User: How does this 76-residue minibinder sit on its target, a TlpA family protein disulfide reductase from an unclassified Quinella?

Target sequence: MFKKIFALIFLGAAIFMSGCSDSADVNDSPKTAQASPVAKNIPNFSATTIKGEPVTNEIFAAKKITVVNIWGTFCPPCIAEMPELGEMARSMPADAQIIGLVCDASENSPQIQKALQITQEAGANFTNIVPDAQLMNFMAGVEAVPTTIFVNSKGEVVGRAIIGADVEGYKDELEKLLKQ

Starting design: MLEFEFNDKEDRPFGMFMNLQLKEAEKMNLSLEESYEYYKEKKEEFIERYKDDPEYLDYMRESMERLLDFLKKKIQ

Reply: All structures and binding outcomes here are computed, not measured. On the binder's first helix, Met16, Phe17 and Leu20 cover a largely nonpolar target surface that includes Phe74, Cys103, Met139 and Val142. Binder Tyr56 and Tyr59, on the third helix, lie against target Gln111 and nearby residues, while binder Asp53 forms a salt bridge with target Lys114.

User: What happens on changing the binder's tyrosine 38 to arginine?

Reply: Computed binding goes down sharply. Tyr38, on the second helix, rests against target Ala13 and hydrogen bonds to its backbone. With arginine, the complex cannot be modelled reliably. A flexible, charged chain may be a poor substitute for the ring.

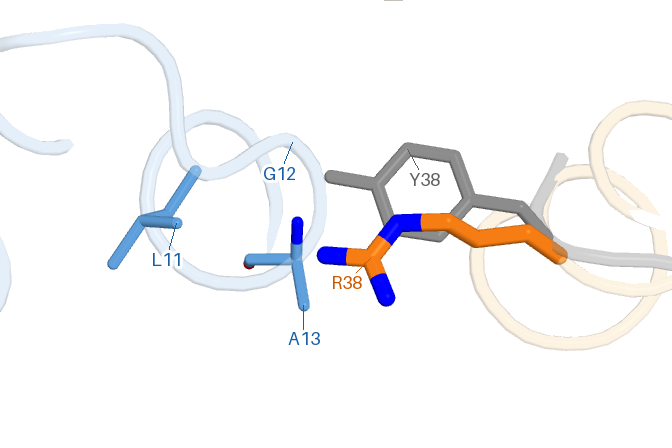
Tyrosine 38 to arginine, overlaid on the earlier pose near target Leu11, Gly12 and Ala13, with the old side chain gray, the new one orange and target residues blue. Throughout, dashed lines are the polar contacts of just the one model drawn; only those that persist from model to model count as bonds in the text.

User: What about tyrosine 38 to histidine with phenylalanine 46 to histidine?

Reply: This variant is predicted to bind much worse, and its placement is uncertain. Tyr38 contacts target Ala13, whereas Phe46, on the same helix, has no consistent target partner. Smaller, more polar rings could weaken the binder's own packing, but either edit might be responsible.

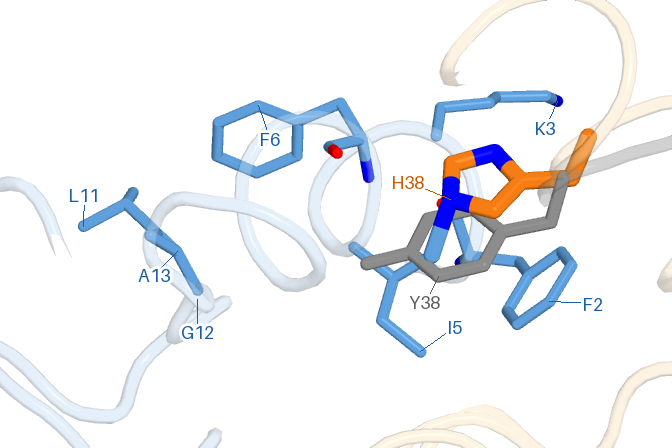
Tyrosine 38 to histidine near target Phe2, Phe6 and Ala13.

User: And phenylalanine 46 to threonine alone?

Reply: Computed binding drops steeply, leaving no dependable model of the complex. Since Phe46 has no regular target contact to lose here, its ring may be supporting the binder's fold. Threonine is smaller and less suited to a helix.

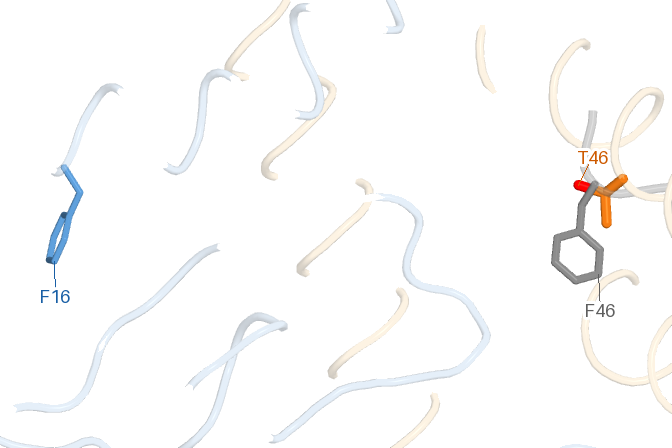
Phenylalanine 46 to threonine near target Phe16.

User: How does proline 13 to threonine fare, together with methionine 28 to leucine?

Reply: It is predicted to bind far worse, so the starting design remains the running best. Binder Pro13 leans on target Ser106, while Met28 makes no lasting target contact. The variant has no trustworthy pose. Threonine's branched side chain may fit badly beside Ser106, though the two edits cannot be separated.

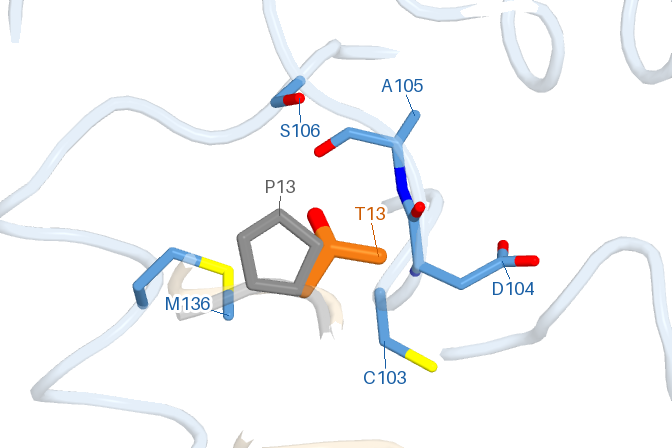
Proline 13 to threonine, overlaid on the earlier pose near target Cys103, Ser106 and Met136.

User: What does proline 13 to glycine do?

Reply: Computed binding goes up greatly, and this becomes the running best. Where proline rested against target Ser106, Gly13 hydrogen bonds to it through the binder's backbone. The binder resettles, its Lys27 gaining a hydrogen bond to the backbone of target Glu143 and its Met16 losing touch with target Met136. Removing the side chain plausibly lets the main chain approach Ser106 more favorably.

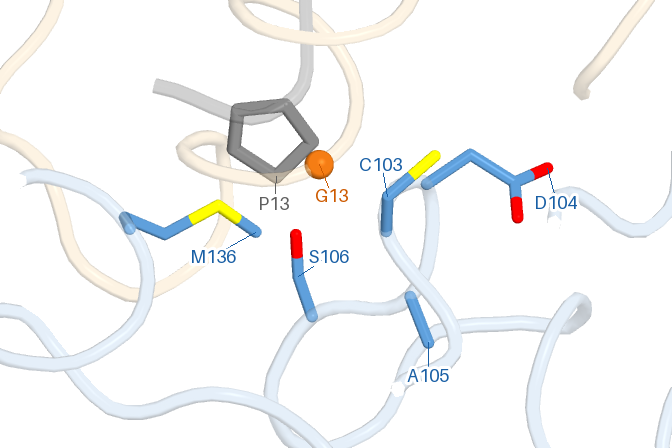
Proline 13 to glycine near target Asp104, Ala105 and Ser106.

User: With Gly13 in place, what about aspartate 11 to glutamate and methionine 16 to arginine?

Reply: The pair is predicted to bind much worse. Binder Asp11, in a loop, only grazes target Ser106, but Met16 nestles against target Cys103, Met139 and Val142. No reliable pose emerges for the variant. A charge in that nonpolar patch is a likely cause, although both edits could contribute.

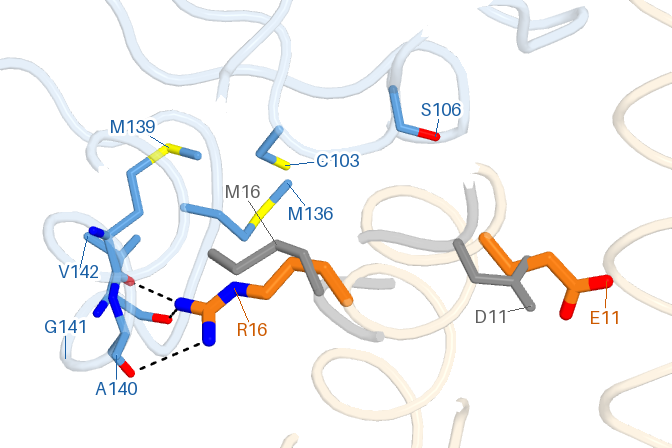
Methionine 16 to arginine and aspartate 11 to glutamate near target Cys103, Ser106, Met139 and Val142.

User: What about phenylalanine 17 to leucine?

Reply: Computed binding goes down a long way. Leucine still touches target Phe74, as the ring did, but binder Gly13 loses its hydrogen bond to target Ser106. Binder Lys23 gives up its salt bridge with target Glu143 and bonds to the backbone of target Ala140. Binder Lys27 takes over the bridge, and Met16 regains target Met136. The pairing of two aromatic rings may hold the helix in a way leucine cannot.

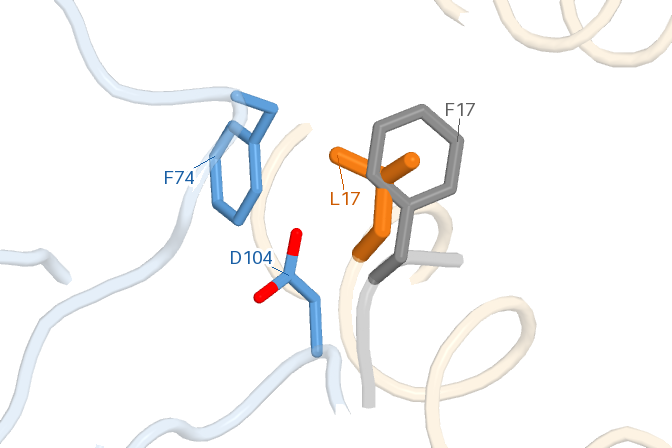
Phenylalanine 17 to leucine near target Phe74 and Asp104.

User: And phenylalanine 17 to methionine, with aspartate 11 to glutamate?

Reply: That variant is predicted to bind worse. Met17 keeps contact with target Phe74, Glu11 brushes target Ser106 just as aspartate did, and binder Glu10 gains a hydrogen bond to target Asn108. The result fits a preference for an aromatic ring at position 17, without excluding an effect of Glu11.

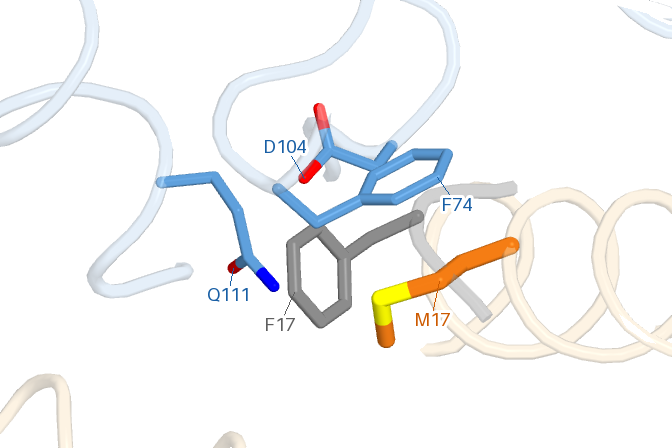
Phenylalanine 17 to methionine near target Phe74, Asp104 and Gln111.

User: What follows from methionine 60 to proline?

Reply: A large fall in computed binding. Binder Met60 only skims target Phe74 and Gln111, whereas Pro60 lies against target Phe74, Pro76 and Ile79 with the binder docked differently. Proline lacks the backbone hydrogen needed within a helix, so it may distort the third helix at a cost the new contacts do not repay.

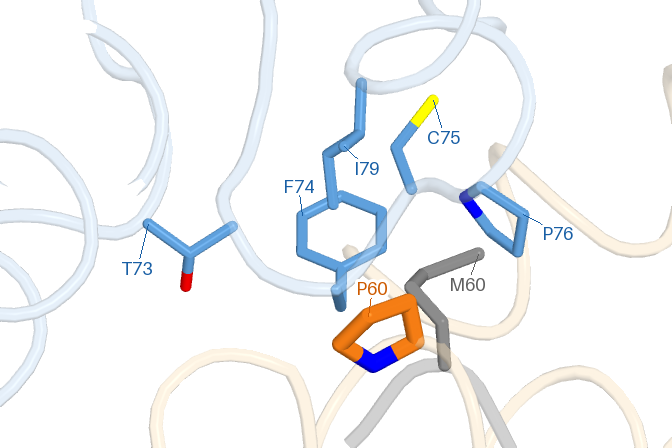
Methionine 60 to proline near target Phe74, Pro76 and Ile79, with the old binder overlaid on the new pose.

User: How about arginine 12 to proline with lysine 27 to arginine?

Reply: This variant is predicted to bind better, and both edits pass into the running best. Binder Arg12 lay against target Asp132, Ala133 and Met136, of which Pro12 keeps only Met136. Arg27 preserves lysine's hydrogen bond to the backbone of target Glu143. These contacts do not explain the gain. Proline often suits the start of a helix and may steady this one, but neither edit can be credited alone.

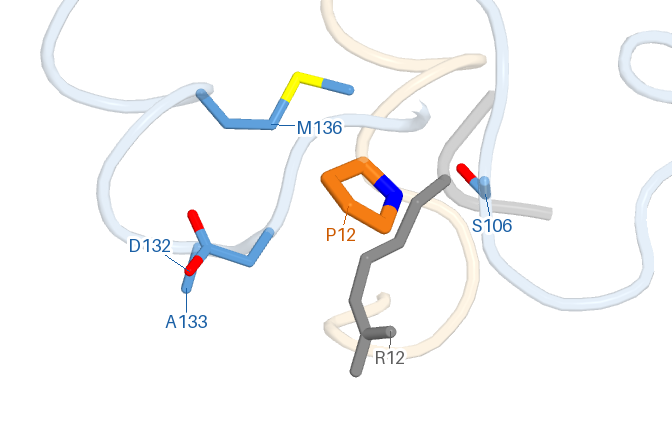
Arginine 12 to proline near target Asp132, Ala133 and Met136.

User: On that design, what does methionine 16 to lysine do?

Reply: Computed binding goes down drastically. Methionine fits against target Cys103, Met139 and Val142, while the lysine variant has no well-defined position on the target. Burying a charge among these nonpolar residues probably costs too much.

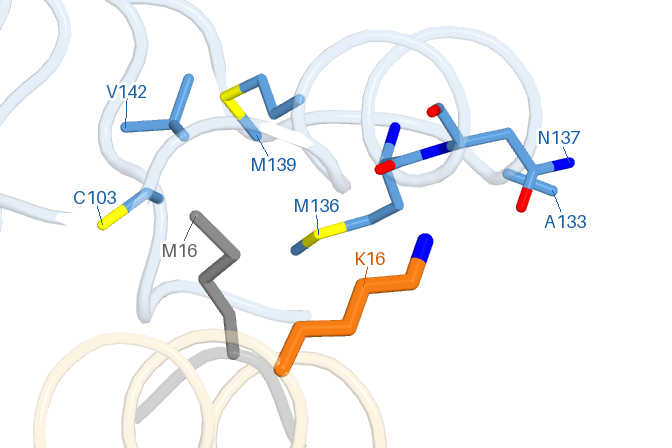
Methionine 16 to lysine, overlaid on the earlier pose near target Cys103, Met139 and Val142.

User: And phenylalanine 46 to tyrosine?

Reply: Computed binding is essentially unchanged, and the running best keeps Phe46. In this design the ring rests against target Phe74. Tyrosine only brushes that residue as the binder adjusts its position. Together with the threonine result, this suggests that a large ring matters more here than that particular contact.

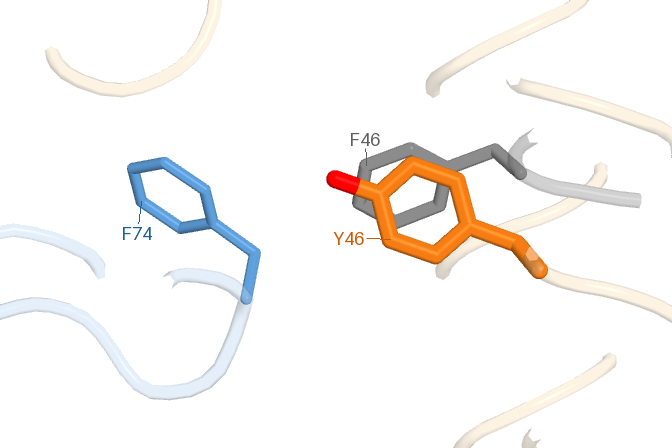
Phenylalanine 46 to tyrosine beside target Phe74.

User: What about tyrosine 38 to tryptophan with tyrosine 56 to phenylalanine?

Reply: The variant is predicted to bind worse. In this background, neither ring at position 38 holds a target contact. Phe56 stays against target Thr73, Gln111 and Lys114, but loses tyrosine's hydrogen bond to Thr73 and its contact with target Pro110, and the binder moves. The missing hydroxyl is a plausible cause, though the bulkier Trp38 may also matter.

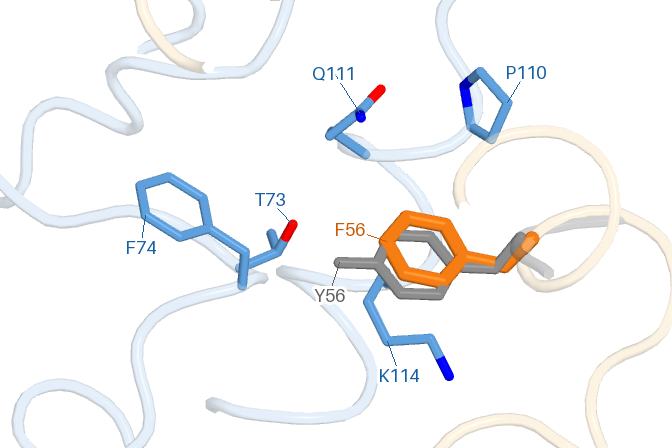
Tyrosine 56 to phenylalanine near target Thr73, Pro110, Gln111 and Lys114.

User: What if methionine 16 to lysine comes with aspartate 53 to glutamate?

Reply: Computed binding falls heavily. Glu53 retains the salt bridge to target Lys114. Lys16 lies against target Cys103 and Met139 and hydrogen bonds to the backbones of Met139 and Val142, while binder Tyr56 loses its packing against target Thr73 and Pro110. Lysine is also unfavorable alone, so those hydrogen bonds probably cannot replace methionine's nonpolar fit.

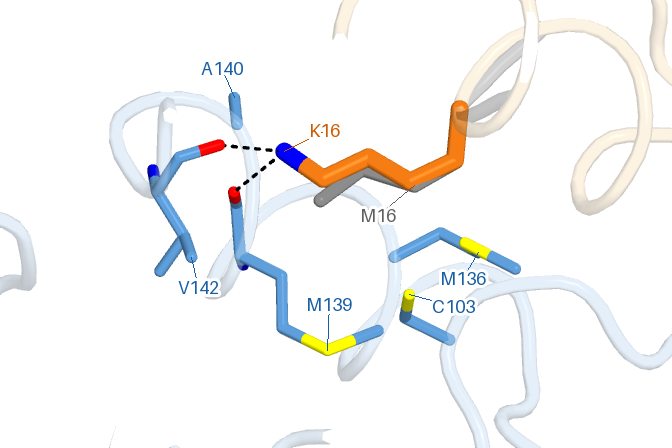
Methionine 16 to lysine near target Cys103, Met139 and Val142.

User: How do lysine 23 to isoleucine and tyrosine 56 to arginine fare?

Reply: Together they are predicted to bind far worse, with no credible docking to inspect. Binder Lys23 forms a salt bridge with target Glu143, which isoleucine cannot do. Tyr56 hydrogen bonds to target Thr73 and lies against target Lys114, whose charge could repel an arginine. Either edit could account for the loss.

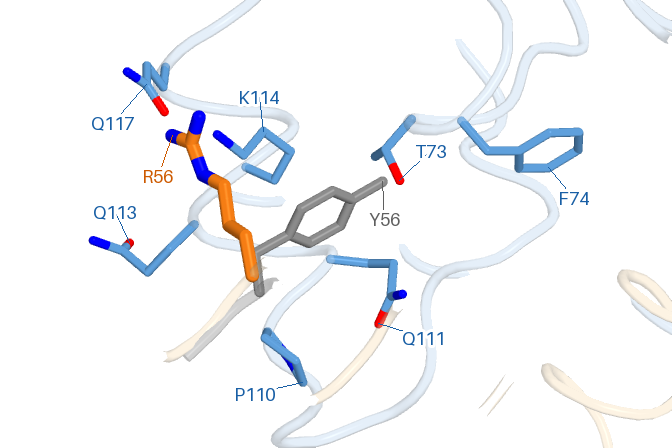
Tyrosine 56 to arginine, overlaid on the earlier pose near target Thr73, Gln111 and Lys114.

User: What about leucine 30 to phenylalanine?

Reply: Computed binding stays about level, and the edit is not carried forward. This binder loop position has no persistent target contact with either side chain, which may be why it tolerates a larger one.

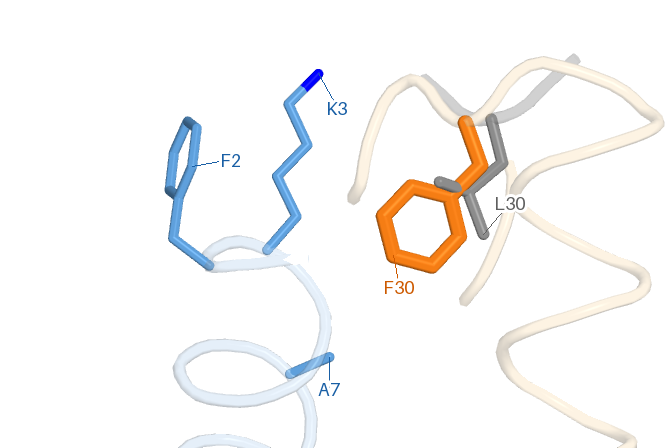
Leucine 30 to phenylalanine near target Phe2, Lys3 and Ala7.

User: And methionine 16 to leucine?

Reply: It is predicted to bind worse. Leucine keeps target Cys103 and Met139 but no longer reaches Val142. The binder shifts, and its Tyr56 parts from target Pro110. Leucine's nonpolar character suits the patch, but its shorter, branched shape seems to fill it less well.

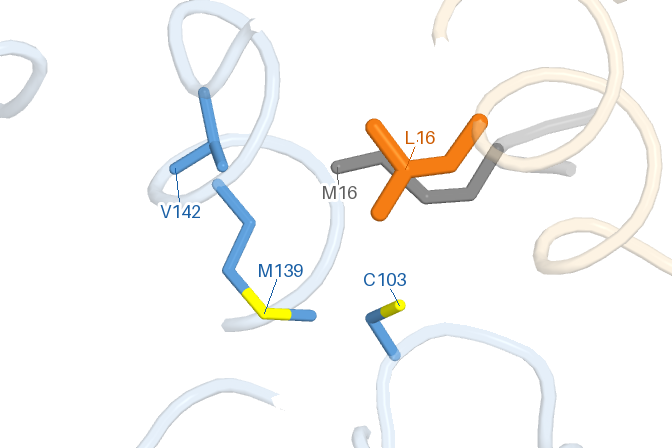
Methionine 16 to leucine near target Cys103, Met139 and Val142.

User: Which design is best overall, and what does this target want from a binder?

Reply: The best carries proline 13 to glycine, arginine 12 to proline and lysine 27 to arginine. It is predicted to bind far better than the start, with a confidently modelled interface.

Final design: MLEFEFNDKEDPGFGMFMNLQLKEAERMNLSLEESYEYYKEKKEEFIERYKDDPEYLDYMRESMERLLDFLKKKIQ

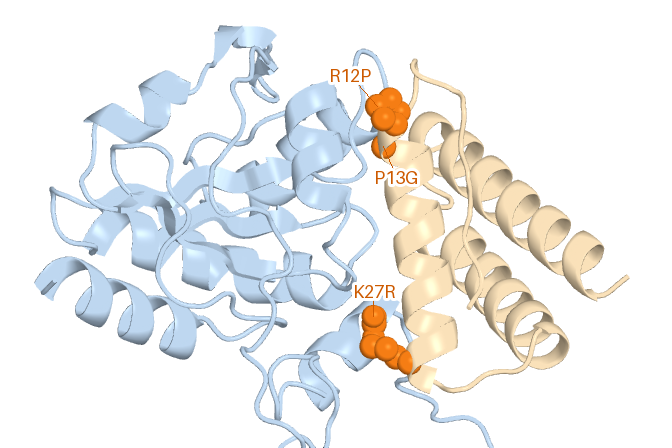
The whole final complex, with the target pale blue, the binder pale orange and side chains that differ from the start as orange spheres.

The predictions favor a nonpolar center on the binder's first helix. That means a long, flexible, uncharged Met16 against target Cys103, Met139 and Val142, and an aromatic Phe17 against target Phe74. Binder Leu20, never varied, also covers target Phe74 and Glu143 through Val145. At binder position 46, either phenylalanine or tyrosine serves.

Around that center, they favor glycine at binder position 13, whose backbone bonds to target Ser106. Pro12 and Arg27 are supported only as a pair. The best model also has binder Asp11 bonding to target Ser106, positively charged Lys23 and Arg27 engaging target Glu143, and negatively charged Asp53 meeting target Lys114. Binder Tyr56 offers a hydroxyl to target Thr73 and, with Tyr59, a ring to target Pro110 and Gln111. Most of these outer contacts are not tested individually.

The predictions argue against a positive charge or a shorter, branched chain at binder position 16, removing the ring at 17 or 46, arginine at 38, and proline within the third helix at 60.